Q: The target is a Streptomyces plasmid stabilization protein, or possibly one domain of it: MTWQVVWEPAALNAAVGHLKGDPHSVDALLRAADQLAENERPEGSRAWGAEHRRLHHGPWRILYRVDPDTRTVHIEHVGRTGA

The starting binder is a nanobody: QVQLVESGGGLVQPGGSLRLSCAASGFISSGWRPVLMGWFRQAPGQGLEAVAAIIVTYGNTYYADSVKGRFTISRDNSKNTLYLQMNSLRAEDTAVYYCAALGRLVLGGDDVKLYWGQGTLVTVSS

Backbone model:
């Protein structure tokens, strides 16, 4: 089953801010988004309130919202957990 | 070998417009595909600033606050060309503009590489 993935501007801004200095970590984040397109509840994720989930993937902590009505995952915030 | 070649820079008056192009070649023949492309700029004596980016897979776009509403990033998938339409140019937009692409190896693990063009100078001056 495939979900549509929508990056919110703040999340994409954070990812692009790391592109020059750490392109491998940015790719890891993009792969996590690909994973969410296939499975909105991947291993490493957990519920965060009614509509949100958190995913830890590589150096990233990802907050996303699941909208079943539109079959869309909204990536709302990303942050680094450290190297 | 992957190459990114920018064009379209030049001298323009404040309020003017320019369209930058970035022709990407060699991705398929080298076994790479672009997953994220963008424009960066560097003014004299300044650090490198991300201007705009597009996620190739999803089409989502990012713009720096300083350029929102004035600049538009777009991509022609059939020609593997990235564009930056720059409208309402200001003196502070003066910089060397670089095209960048994050390539992912199509076959073989988690290999990724960031490719850069040579840069194109944009000067906004009366």
């Amino acid at each position: 089953m495939t979900w549509q993935v929508v990056w919110e501007p703040a999340a994409l801004n954070a990812a692009v801010g790391h592109l020059k200095g750490d392109p491998h970590s940015v790719d890891a984040l993009l792969r996590a988004a690909d994973q969410l397109a296939e499975n909105e509840r991947p291993e490493g994720s957990r519920a965060w309130g009614a509509e949100h989930r958190r995913l830890h993937h590589g150096p990233w902590r990802i907050l996303y919202r699941v909208d079943p009505d539109t079959r869309t995952v909204h990536i709302e915030h990303v942050g680094r957990t450290g190297a | 070998q992957v190459q990114l070649v920018e064009s379209g820079g030049g001298l323009v008056q404040p309020g003017g417009s320019l369209r930058l192009s970035c022709a990407a070649s060699g991705f398929i023949s080298s076994g790479w595909r672009p997953v994220l492309m963008g424009w960066f700029r560097q003014a004299p004596g300044q650090g490198l600033e991300a201007v705009a980016a597009i996620i190739v897979t999803y089409g989502n776009t990012y713009y720096a606050d300083s350029v929102k509403g004035r600049f538009t990033i777009s991509r022609d998938n059939s020609k593997n060309t990235l564009y930056l339409q720059m409208n309402s140019l200001r003196a502070e937009d003066t910089a060397v503009y670089y095209c960048a692409a994050l390539g992912r190896l199509v076959l073989g693990g988690d290999d990724v590489k960031l490719y850069w063009g040579q840069g194109t100078l944009v000067t906004v001056s009366s």

How does it sit on the target?

A: Every structure and binding outcome here is computed from modeled complexes, not measured. Numbering runs sequentially along each chain, with no antibody scheme.

The binder covers a mostly helical surface. In CDR1, V35 and L36 touch target L30 and L19. In CDR2, Y58 and N60 line the target strand from V5 to W7, while I55 and Y62 meet target L12. CDR3 lays L102, V112 and L114 across the target between L19 and D27, and its R104 forms salt bridges with target D27 and D34. Framework residues F40, L48 and W116 cover target L19 and K20.

Q: True or false: N60S would cost the binder some binding.

A: False; predicted binding is retained. Serine keeps this CDR2 position's hydrogen bond to the backbone of target W7, though contact with target V6 goes and binder L48 leaves target K20. The starting design remains the current lead.

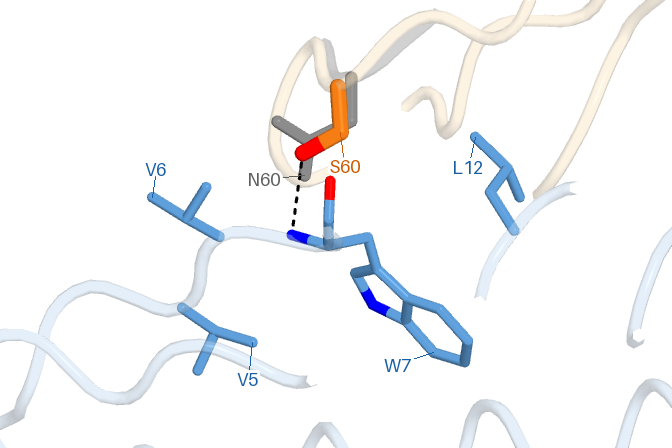
N60S beside target V5, V6, W7 and L12, with the old side chain gray, the new one orange and target residues blue. The close-ups each come from a single predicted structure, whose polar contacts are dashed; the text goes by what most predictions agree on, which may be fewer bonds.

Q: Does N60Y give better affinity than the current lead has?

A: No, predicted affinity is about equal, so N60 stays. Tyrosine lies along target V5, V6 and W7 and hydrogen-bonds to the backbone of V5 instead of W7. Binder Y58 loses its contact with target V5, so gains and losses may cancel.

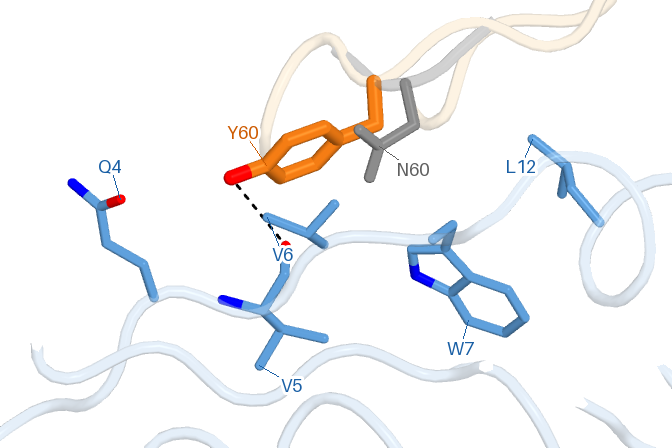
N60Y beside target Q4, V5, V6, W7 and L12.

Q: Explain briefly how G109Y changes binding.

A: It leaves predicted binding as is. This CDR3 glycine only grazes target R31, and the tyrosine ring finds no lasting partner on the target. G109 stays.

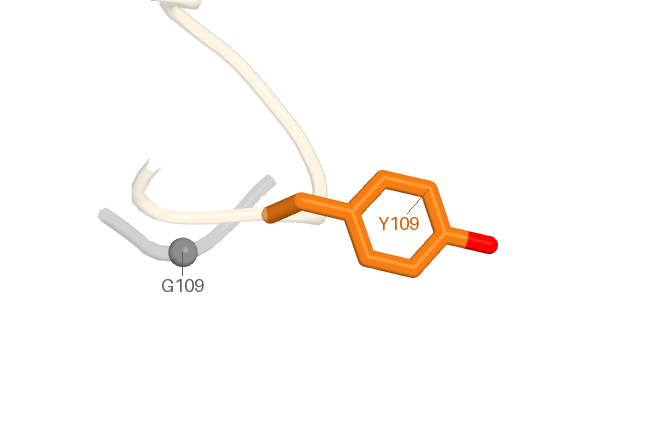
G109Y, with no target residue close enough to draw.

Q: How does T57K compare with the current lead?

A: It probably outperforms it. Threonine at this CDR2 position has no steady target contact, whereas lysine just reaches target D34, which loses its salt bridge to binder R104. Extra positive charge near that acid may help, though so light a contact is thin evidence. This mutant becomes the current lead.

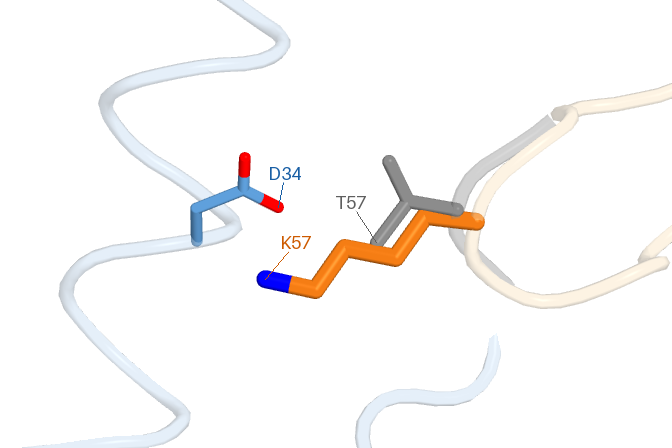
T57K beside target D34.

Q: True or false: Y58F would cost some binding.

A: True, the model predicts a loss. Without the hydroxyl, this CDR2 residue cannot hydrogen-bond to target D34. The ring still meets target V5 and now touches A33 and A37, but that nonpolar contact apparently does not compensate.

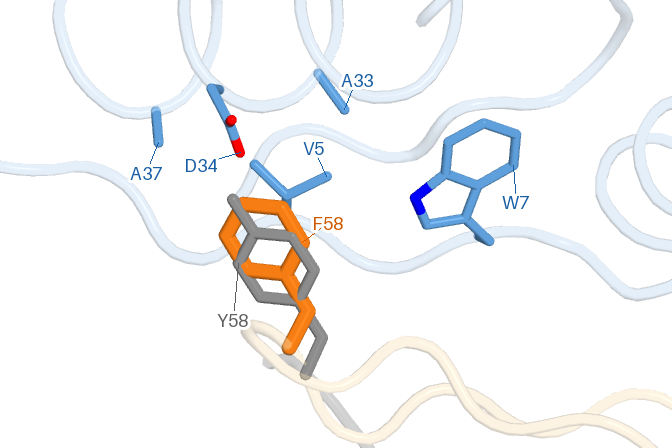
Y58F among target V5, W7, A33, D34 and A37.

Q: Does V35I improve affinity?

A: No, predicted affinity is poorer. Both side chains rest against target L30 from CDR1, so the contacts do not explain the drop. The extra carbon may simply fit less well.

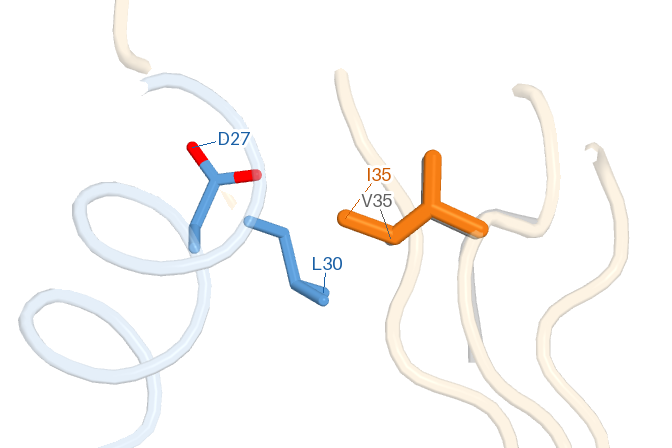
V35I beside target D27 and L30.

Q: What does R104K do to binding?

A: It sharply erodes predicted binding. Lysine keeps the CDR3 salt bridge to target D27 and remains near the like charge of target R31, but no longer packs against it. Arginine's flat guanidinium group can stack on another arginine, which may make that closeness tolerable in a way lysine cannot.

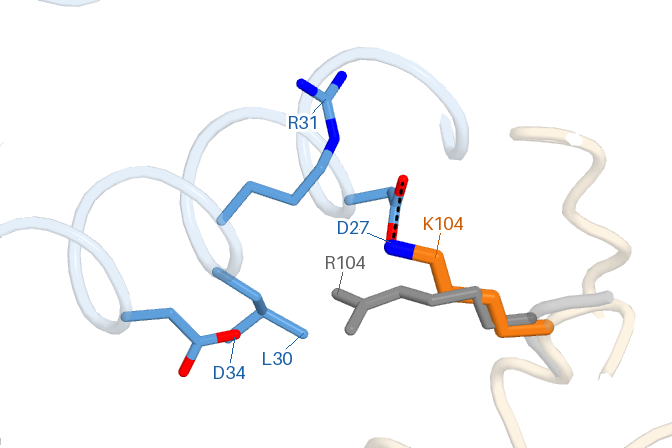
R104K among target D27, L30, R31 and D34.

Q: Evaluate L36H against the current lead.

A: It probably underperforms by a wide margin. The CDR1 leucine sits against target L19, and a polar ring plausibly suits that greasy patch poorly. The mutant cannot be placed reliably on the target, so its contacts are unknown.

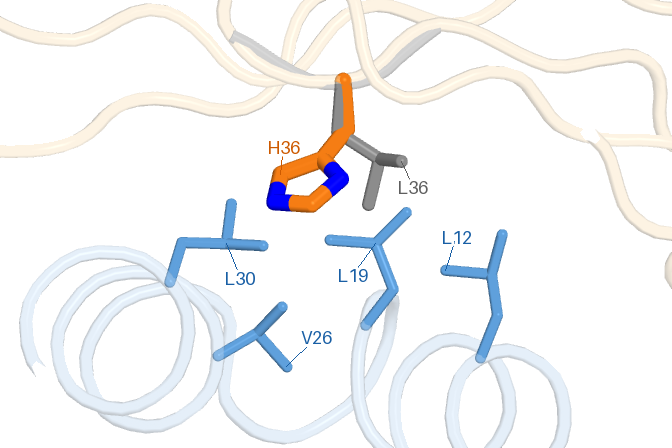
L36H laid onto the earlier design's pose, near target L12, L19, V26 and L30.

Q: True or false: Y58Q would weaken binding.

A: True, binding is expected to fall. Glutamine only brushes target V5, W7 and D34, losing tyrosine's packing and its hydrogen bond to D34. Binder N60 also loses its bond to the target backbone, although binder L36 and I55 gain contact with target L30. Together with Y58F, this suggests that both ring and hydroxyl matter.

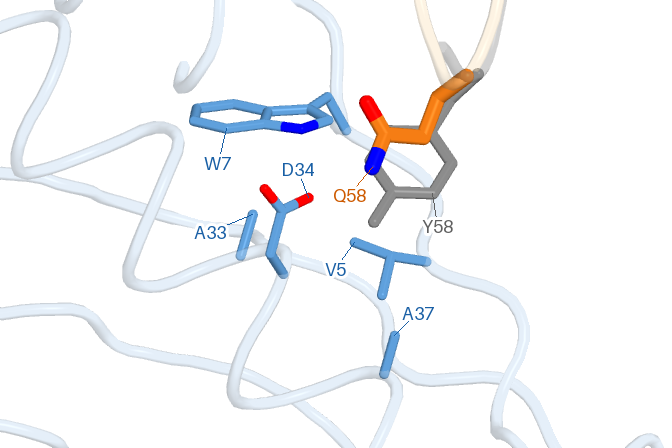
Y58Q among target V5, W7, A33, D34 and A37.

Q: Does L36V give better affinity?

A: No, computed affinity is poorer. The shorter valine touches target L30 instead of L19. Binder I55 also picks up target L30, while binder N60 loses its contact with target V6 and its bond to the W7 backbone. With histidine also disfavored, position 36 seems to need leucine's reach as well as its nonpolar character.

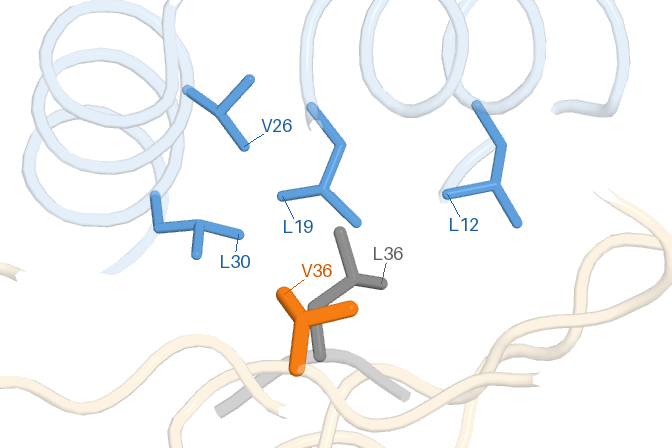
L36V among target L12, L19, V26 and L30.

Q: How does D111E change binding?

A: It boosts predicted binding. Neither acid at this CDR3 position touches the target steadily, and binder L48 loses contact with target K20, so the contacts leave the gain unexplained. The current lead now carries T57K and D111E.

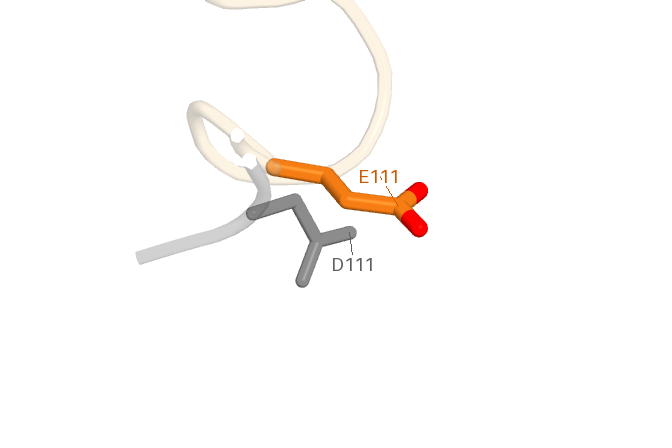
D111E, with no target residue near enough to show.

Q: How does N60S fare against this new lead?

A: It probably underperforms. As before, serine keeps the bond to the backbone of target W7 and gives up target V6. This time binder K57 also gains a salt bridge to target D34. A replacement that looks neutral in one background can apparently be costly in another.

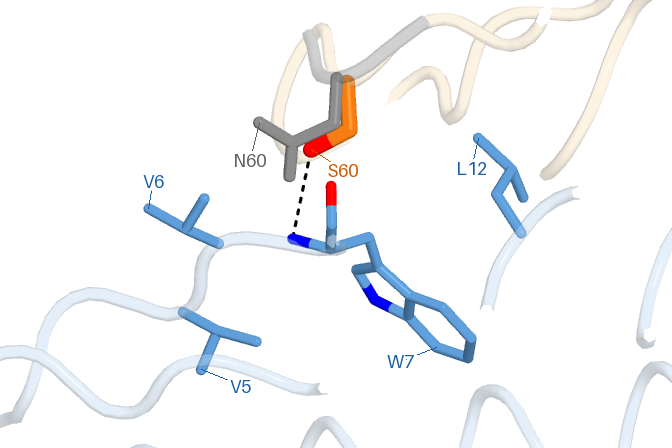
N60S near target V5, V6, W7 and L12.

Q: True or false: G103A would cost some binding.

A: True, predicted binding drops. Neither residue has a steady target contact. Binder K57 and R104 gain salt bridges to target D34, and binder Y62 replaces F40 against target V16. Glycine may allow a CDR3 shape that alanine strains, but the contacts do not establish that.

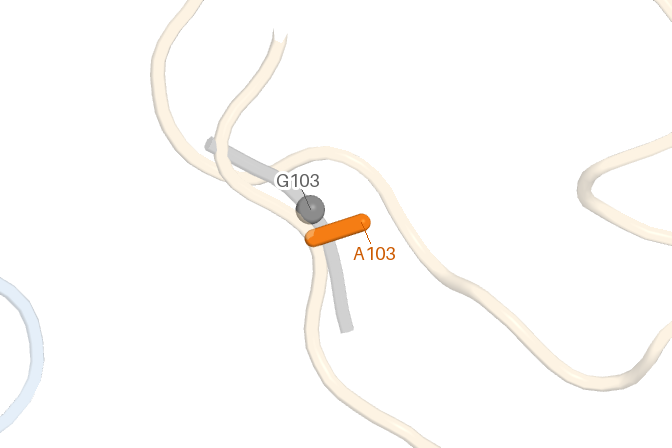
G103A, with no target residue within drawing range.

Q: Does R33I give better affinity than the current lead has?

A: No, modeled affinity is poorer. This CDR1 position holds no lasting target contact either way. Binder L48 regains target K20, binder K57 bridges to target D34, and target V16 passes from binder F40 to Y62. None of this clearly explains the loss.

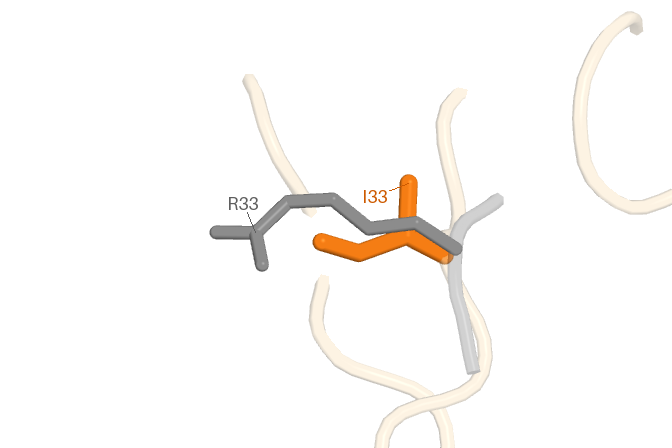
R33I, with no target residue close enough to appear.

Q: Explain briefly what S29F does to binding.

A: It erodes predicted binding. Neither serine nor phenylalanine engages the target from this CDR1 site. Contacts elsewhere shift just as they do with R33I, and the cause is again unclear.

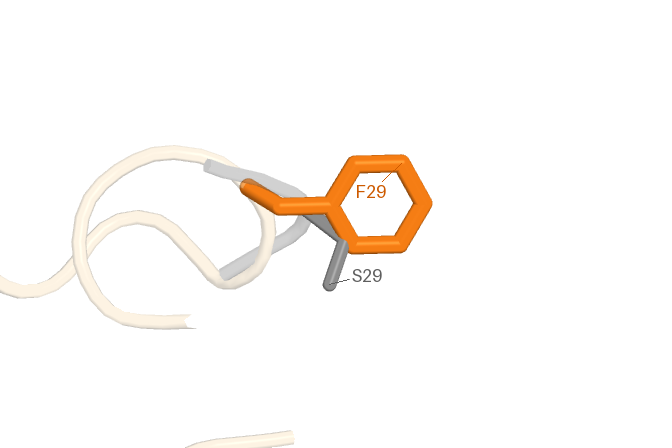
S29F, with the target too distant to draw.

Q: Evaluate L105S against the current lead.

A: It probably falls short. Neither side chain contacts the target consistently. Binder F40 loses target V16, while binder K57 and R104 gain salt bridges to target D34. Leucine might support CDR3 from within, though that is only an inference.

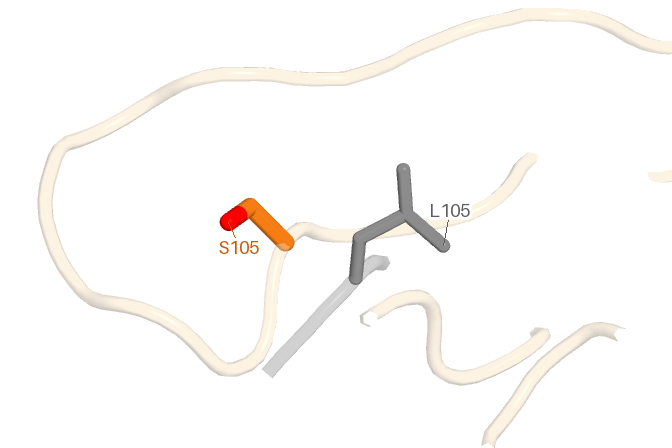
L105S, with no target residue near enough to include.

Q: True or false: K113S would cost some binding.

A: True, a loss is predicted. Neither residue at this CDR3 position touches the target steadily, and no contacts change elsewhere to account for it.

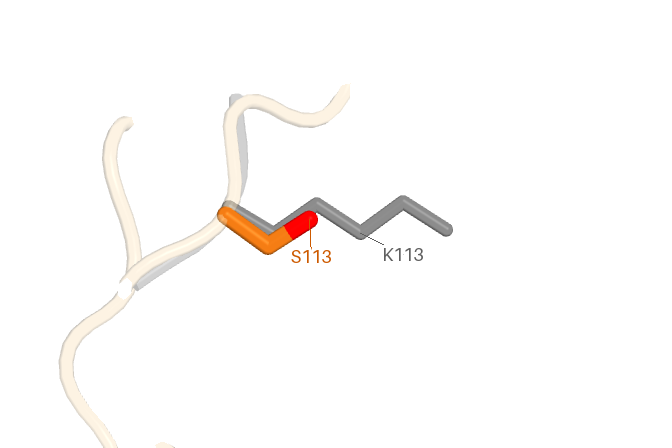
K113S, with no target residue close enough to show.

Q: Which design comes out best overall?

A: The mutant carrying T57K and D111E, which has a confidently modeled interface and is predicted to bind far better than the start: QVQLVESGGGLVQPGGSLRLSCAASGFISSGWRPVLMGWFRQAPGQGLEAVAAIIVKYGNTYYADSVKGRFTISRDNSKNTLYLQMNSLRAEDTAVYYCAALGRLVLGGDEVKLYWGQGTLVTVSS

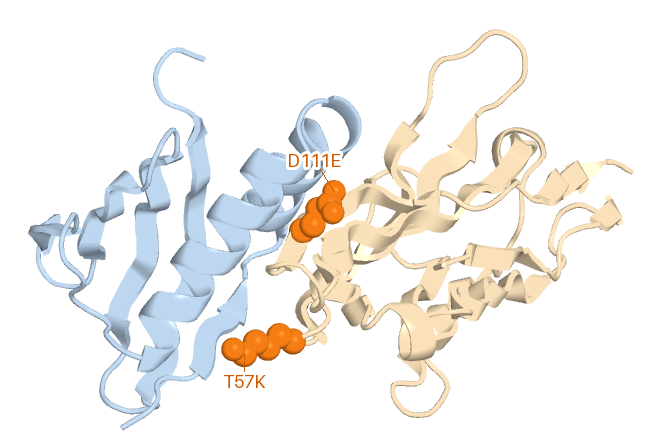
The final complex, with the target pale blue, the binder pale orange and the T57K and D111E side chains as orange spheres.

Q: What does this target want from a binder?

A: The predictions favor nonpolar cover for its helices: binder L36, F40, L102 and L114 around target L19, and binder V35 on target L30. Along the strand, they favor tyrosine at binder 58, packing while it hydrogen-bonds to target D34, and asparagine at 60, bonding to the backbone of target W7. Binder 104 does much better with arginine than lysine beside target D27 and R31. Binder I55, Y62, V112 and W116 complete the interface, though like F40, L102 and L114 they are untested.

Outside that core, the predictions favor lysine at binder 57 and glutamate at 111. They disfavor a shorter or polar residue at 36, a larger one at 35, and removing the ring or hydroxyl at 58. They also warn against treating loop positions without target contacts as free to change, or trusting an added salt bridge alone: several mutants gain one to target D34 and are still predicted to bind worse.